The target is an S1 motif domain-containing protein from Methanococcus maripaludis.

Target sequence: MNNAKFPAKLIEIESFRDDRGHLFEQFIIVEAETGEQFWIQDLLLYCDNEMKGKIIEIDFSVSQSFSGDNLVKQDNKEKKIVVKKMYSGNKYSLDYPTFYGEIVGRMDDPSELIVDVGSGTISVSINKKEVDNFLIGDYIKIRSSLVQF

The starting design is a 93-residue minibinder: MSEKDEILLDILNEVLRRAARAAFAVLRGRDPVATIRVRVDPEVVDSFSDDEKEELEDHIRRRAKRFLRKFLERYGVDPSPAVLRIIFEYERQ

This is the structural model for those sequences.
């Protein structure tokens, strides 16, 4: 399988329009099968209000940081998503998720990993110099920043 | 997250937004070649070595190319003929 497939419920859409009404930016909140909610930047401008409350299948990506320190191999062989609230009392105060999972494949570009996080698969973009360091079957932990669709 | 990581993410987000707009032009059959010019303020990347600038550019090119391909595939367009060119400009004009 060459693409990630992550089923999630579309919870909220935040759309931004210019002076002429043209949609130029969109963010969504999704809910994983296991209940975690997090923001995704909808770069494709794919989602609309008719999709709210429905399960959609997403191929989104998470990137290794320039320093690489947000991505490590894990010993515990866990598949899960961990999200902490940044601030209490507000549904939009969601921390960036940390993904725990197993590398199950690569895309055509060997620096693009497919990672099984338990509730689906995600794409993880690693730095080019790291390609030989992360192998299929490895378990990883990646703390995301902005998640992008 | 380091300052260099923040700079990378800022540039990447701008490139991806512009890649999305370029992808709409490809969808309309106007031009299979999308060219994005990115002006990078040299003061922003002052502390980057030449190797670090190359790594930044490679990362952005890989992510933008993957994005364009996925965008076109989502709309049912064969991405094979599409070419993404990104030109980084580090000098003020």
């Amino acid at each position: 399988m060459n693409n990630a497939k992550f089923p999630a419920k579309l919870i909220e859409i935040e759309s931004f329009r210019d002076d002429r009404g043209h949609l130029f930016e969109q963010f969504i909140i999704v809910e994983a099968e296991t209940g975690e909610q997090f923001w995704i930047q909808d770069l494709l401008l794919y989602c609309d209000n008719e999709m709210k409350g429905k399960i959609i299948e997403i191929d989104f990506s998470v990137s290794q940081s320039f320093s690489g320190d947000n991505l490590v191999k894990q010993d515990n062989k866990e598949k899960k998503i961990v999200v902490k609230k940044m601030y209490s009392g507000n549904k939009y105060s969601l921390d960036y998720p940390t993904f725990y999972g197993e590398i199950v494949g690569r895309m055509d570009d060997p620096s693009e990993l497919i990672v099984d996080v338990g509730s689906g698969t995600i794409s993880v973009s690693i730095n080019k110099k790291e390609v030989d360091n992360f192998l299929i079957g490895d378990y990883i932990k990646i703390r995301s920043s902005l998640v992008q669709f | 997250m380091s300052e260099k990581d923040e700079i990378l993410l800022d540039i990447l987000n701008e490139v991806l937004r512009r890649a999305a707009r370029a992808a709409f032009a490809v969808l309309r059959g106007r031009d299979p070649v999308a060219t994005i010019r990115v002006r990078v303020d040299p003061e922003v990347v002052d502390s980057f070595s030449d190797d670090e600038k190359e790594e930044l550019e490679d990362h952005i090119r890989r992510r933008a190319k993957r994005f364009l391909r996925k965008f076109l595939e989502r709309y049912g367009v064969d991405p094979s003929p599409a070419v993404l060119r990104i030109i980084f400009e580090y000098e003020r004009q």

The target's site is made of loops and a few strand residues. It offers the exposed ring of F66, a hydrophobic patch at L43, L44 and Y46, and a polar stretch that includes several serines and the acidic D59, D109 and E112. The binder meets it mainly with two helices. All structures and outcomes here are calculated, and none has been measured.

What happens when D5Y puts a tyrosine in the binder's first helix?

Prediction: The variant ranks lower than the starting design and is set aside. D5 lies against target S65 and hydrogen-bonds to the backbone of target F66. A bulky ring may not suit this small polar niche, but the variant cannot be placed reliably, so its contacts are unknown.

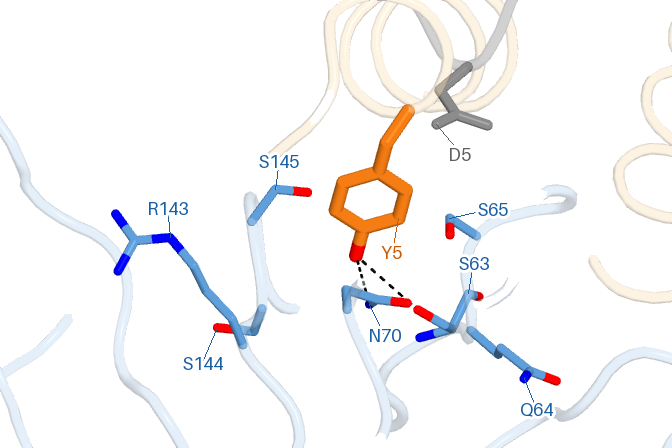
D5Y near target S63, Q64 and S65, with the old side chain gray, the new one orange and target residues blue. Each close-up shows one of several predicted models, with close polar atoms joined by dashes; some don't hold up in repeat predictions, and the text doesn't count them.

How does the binder fare with E52D and H59K in its second helix?

Prediction: The predicted effect is strongly positive, and both changes are carried forward. H59 only grazes target S63, whereas K59 lies along target F66 and hydrogen-bonds to N127 and the Q64 backbone. The shorter D52 largely withdraws from F66. Lysine's long stem and polar tip plausibly suit a ring bordered by hydrogen-bond acceptors, though neither change is tested alone.

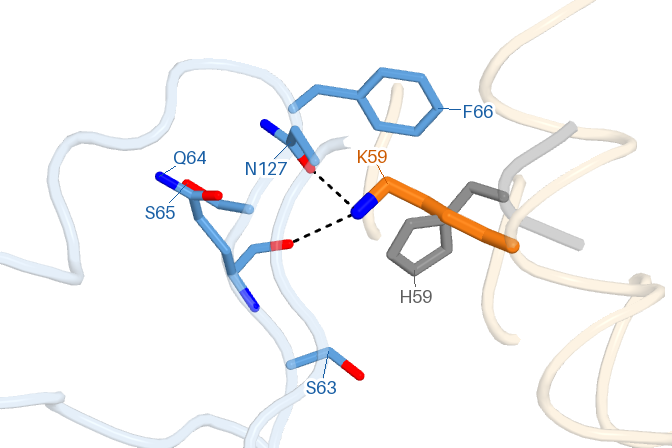
H59K beside target Q64, F66 and N127.

What do L12Y in the first helix and E73R in the second do together?

Prediction: This is a much poorer predicted binder than the best design so far, and it is dropped. Y12 merely brushes target Q148, as leucine does, along with S63, and position 73 has no lasting contact either way. Binder F48 loses target F66, and binder R63 loses its hydrogen bond to target Q148. Tyrosine may disturb its neighbours, but the cause is uncertain.

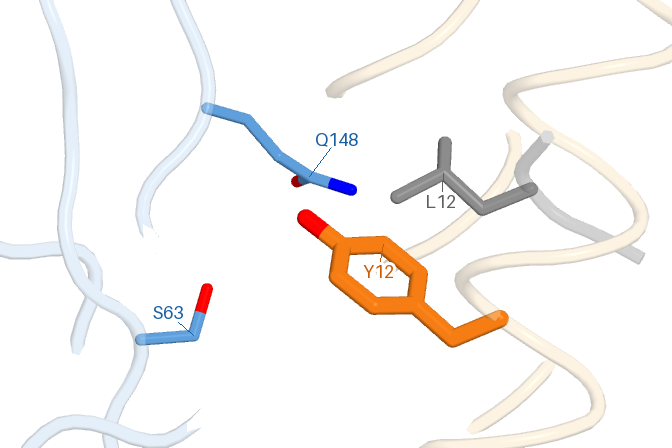
L12Y near target S63 and Q148.

Suppose histidine replaces two binder arginines, through R17H and R62H?

Prediction: The variant ranks far lower and is not kept. In the second helix, R62 forms a salt bridge with target E112 and hydrogen-bonds to S125 and the I126 backbone. H62 bonds to target D109 and E112 but loses those other links, probably because it is shorter and mostly uncharged. H17, in the first helix, gains only faint contact with target F24, E25 and Q41.

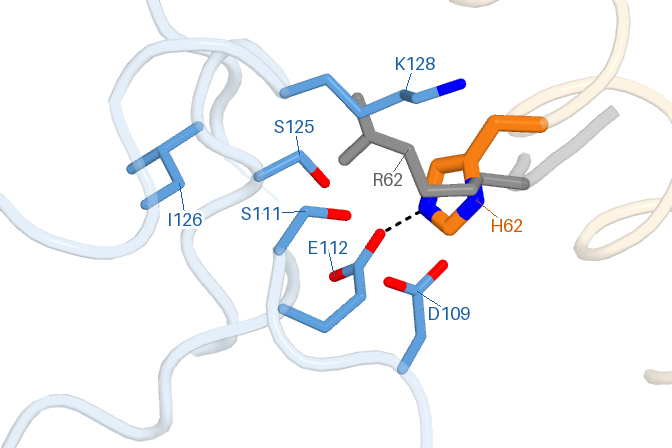
R62H among target D109, E112, S125 and I126.

What follows from N13L in the first helix and E55K in the second?

Prediction: The predicted effect is negative, so both are left behind. Position 13 stays at the fringe, skimming target Q41 and L43 instead of Q41 and Q148. K55, like glutamate, rests against target F66 and N127, but its backbone hydrogen bond moves from K128 to F66. A positive charge near target K128 may be unwelcome.

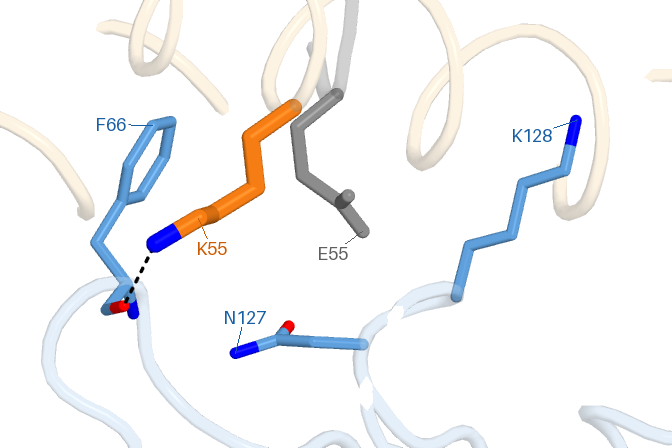
E55K beside target F66, N127 and K128.

How do the conservative changes D52E and R66K play out in the second helix?

Prediction: The result is a far poorer predicted binder, and it is discarded. E52 regains contact with target F66. Binder R66 has a salt bridge to target D59 and hydrogen bonds to S123 and the D59 and F60 backbones, while K66 bonds only to S61 and S123. Arginine's broad tip likely serves this spot better, although undoing E52D may also contribute.

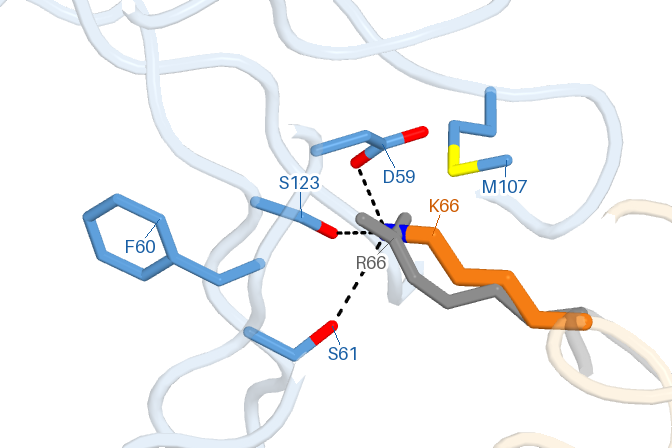
R66K near target D59, F60, S61 and S123.

What about N13M paired with E55L?

Prediction: This variant ranks higher and becomes the best design so far. M13 settles against target L43, which asparagine does not reach. L55 gives up the hydrogen bond to the target's K128 backbone but still covers F66 and N127. Nonpolar side chains seem to suit these hydrophobic surfaces, and methionine may reach L43 more easily than L13 does, but the credit cannot be divided.

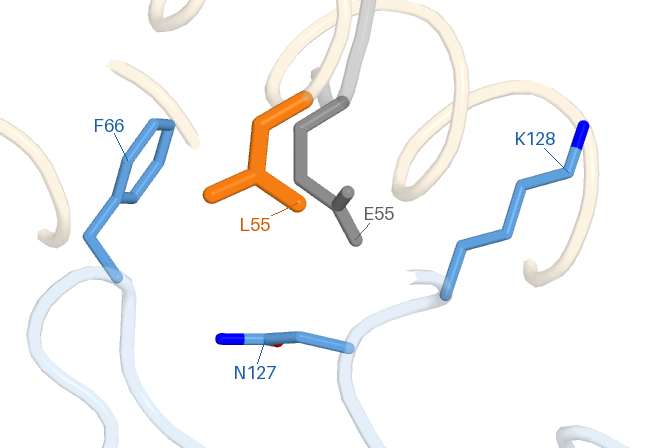
E55L beside target F66, N127 and K128.

What does L9Q do in the first helix?

Prediction: Its predicted effect is positive, and it joins the design. L9 leans on target L146, while Q9 instead hydrogen-bonds to target Q148. Because this change is made alone, the gain belongs to it. An amide can both donate and accept hydrogen bonds, which probably suits the neighbouring glutamine.

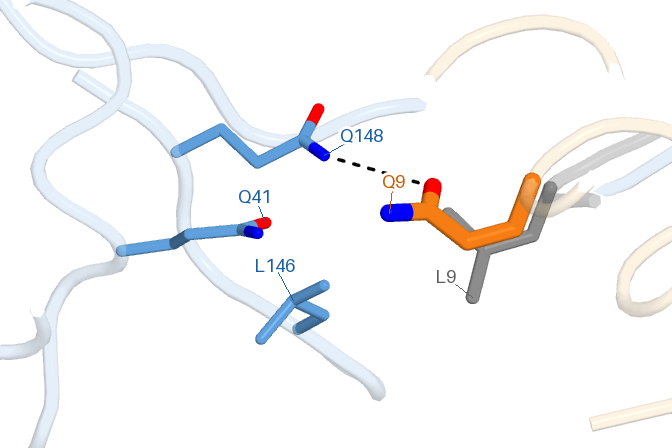
L9Q near target Q41, L146 and Q148.

Where does M1L, at the binder's N-terminus, lead when combined with E73R?

Prediction: The pair ranks lower and is not adopted. Leucine touches target S145 just as methionine does, and R73 again finds no stable partner. Binder R66 trades its bond to the target's D59 backbone for one to S123, and binder R74 loses the L45 backbone. These shifts do not clearly explain the result.

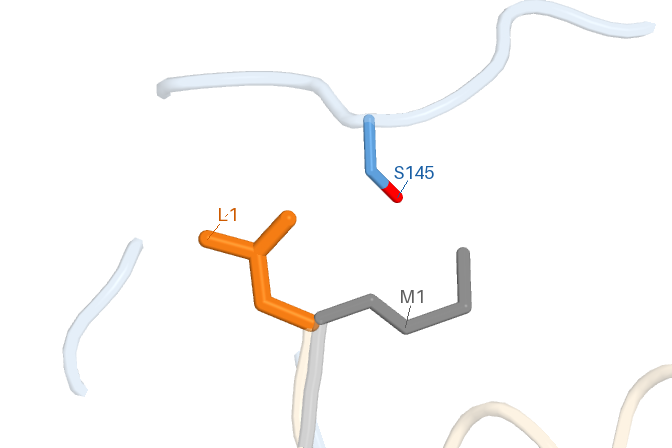
M1L next to target S145.

How does the second helix respond to L56I and K70V?

Prediction: The predicted effect is strongly negative, and neither change stays. Binder K70 lays its stem on target L44 and holds D59 through a salt bridge and a backbone hydrogen bond, whereas valine simply touches D59. I56 also has much less contact with target F66 than L56 has. Either loss could matter, and both new residues are beta-branched, which helices tend to disfavor.

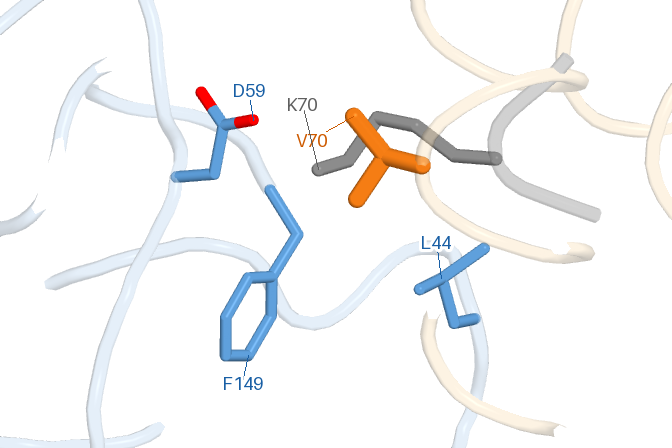
K70V near target L44 and D59.

And L16I, on its own in the first helix?

Prediction: The rank is essentially unchanged, so L16 remains. Leucine contacts target L43, and isoleucine has no consistent partner. That contact appears dispensable here, perhaps because binder M13 also covers L43.

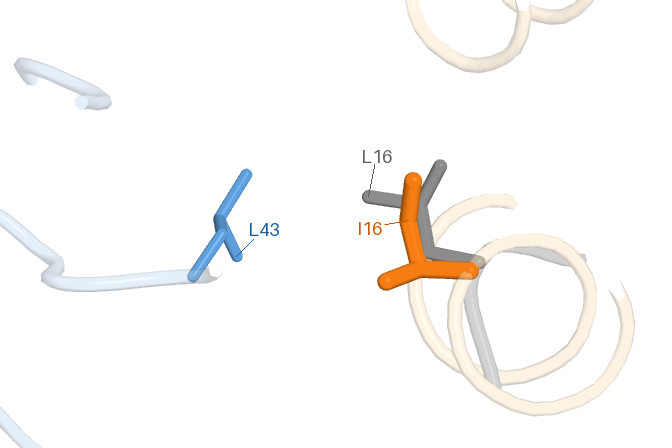
L16I near target L43.

What comes of K4L, near the start of the first helix?

Prediction: It makes a much poorer predicted binder and is rejected. Both lysine and leucine sit against target F66, but with leucine, binder F48 loses that ring and binder R74 loses the target's L45 backbone. The latter bond also goes with L16I, at no evident cost, so disturbed packing around F66 is the likelier explanation.

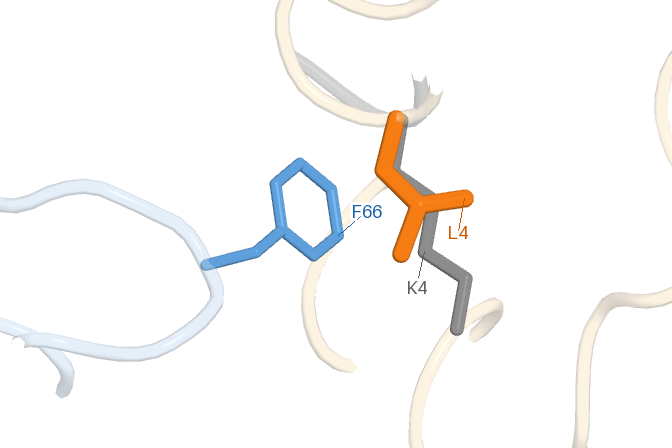
K4L beside target F66.

What is the effect of F24M in the first helix with D50P in the second?

Prediction: The predicted effect is neutral, and the changes are not retained. Neither position engages the target before or after. Proline is often tolerated at the beginning of a helix, where position 50 lies.

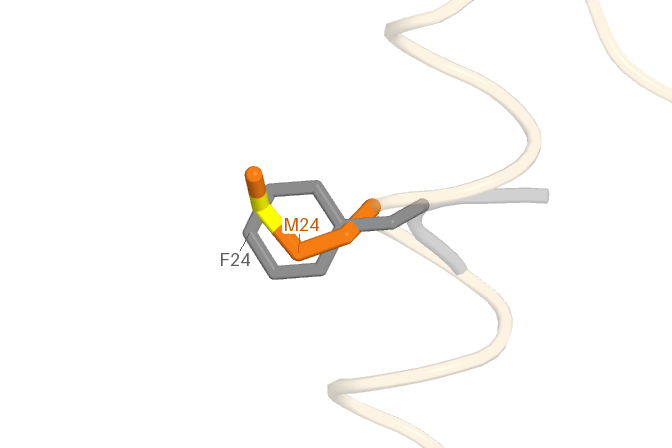
F24M, with no target residue close enough to be drawn.

How do D58T and R62Y fare in the second helix?

Prediction: The variant ranks far lower and goes no further. Before the changes, binder D58 lies against target K128, and R62 engages target S111, E112, S125 and I126. The variant has no dependable modelled placement, so new contacts cannot be described. Losing charges that complement K128 and E112 is a plausible cause.

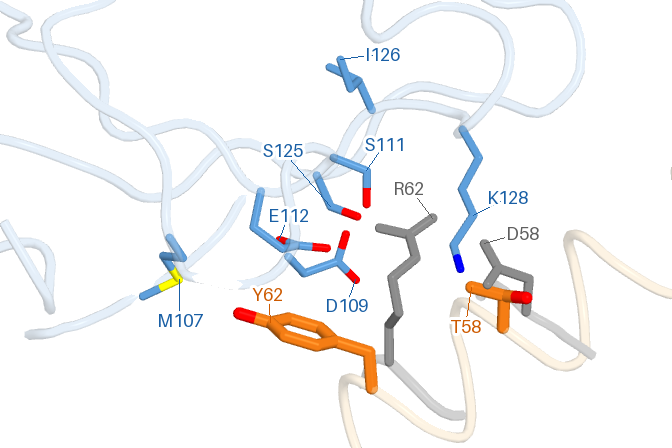
R62Y and D58T near target E112, S125, I126 and K128.

What happens with L12Q in the first helix and K59F in the second?

Prediction: This is a poorer predicted binder, and it is passed over. Q12 hardly reaches target Q148, much like leucine. Binder F59 lies against target S125 and I126, abandoning lysine's contact with F66 and its hydrogen bonds to Q64 and N127. Binder L56 also loses F66, and R62 loses its bond to S125. The ring may intrude on space that R62 uses.

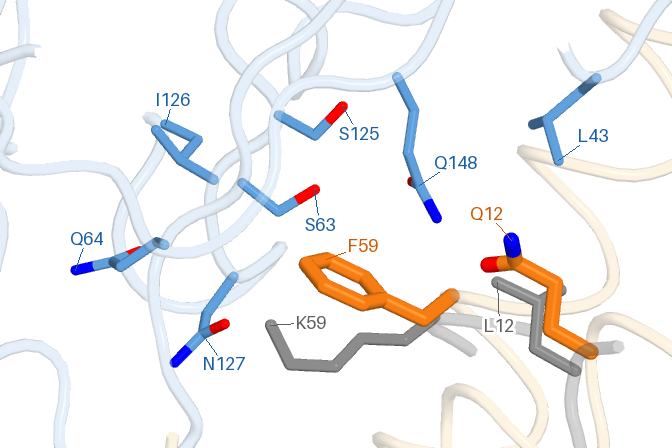
K59F and L12Q near target Q64, S125, I126, N127 and Q148.

The best design overall is the L9Q variant, which also carries N13M, E52D, E55L and H59K. It ranks far higher than the start, and its interface is modelled with confidence.

Final sequence: MSEKDEILQDILMEVLRRAARAAFAVLRGRDPVATIRVRVDPEVVDSFSDDDKELLEDKIRRRAKRFLRKFLERYGVDPSPAVLRIIFEYERQ

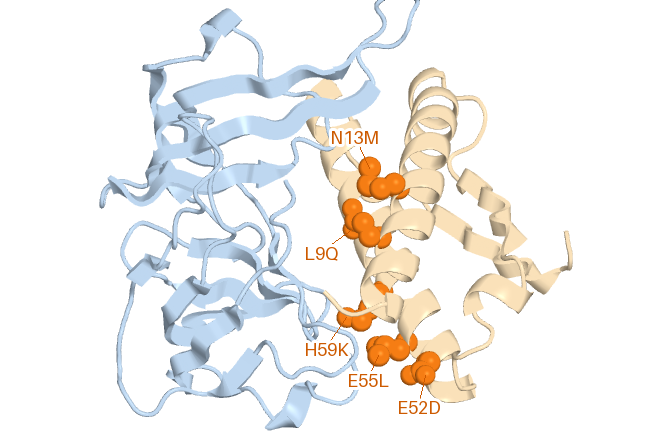
The whole final complex, with the target pale blue, the binder pale orange and side chains that differ from the start as orange spheres.

So what does this target want from a binder? The predictions favor enclosing target F66 with binder L8, F48, L55 and L56 and the stems of K4 and K59, with D5 bonding to its backbone. They favor nonpolar side chains, such as binder M13, F67 and F71, over target L43 and L44, and glutamine at binder position 9 for target Q148.

Along the second helix, they favor long, positively charged side chains: K59 for target Q64 and N127, R62 for target E112, S125 and I126, and R66 and K70 for target D59. Much of this evidence comes from paired changes, so individual contributions remain inferred.

The predictions argue against leucine at binder position 4 and tyrosine at 5. Less directly, they warn against rings at 59 or 62, lysine at 55, and shorter side chains at 66 or 70. Keeping the same charge or adding hydrophobicity is no guarantee, because the favored side chains also have the reach and shape to meet their partners.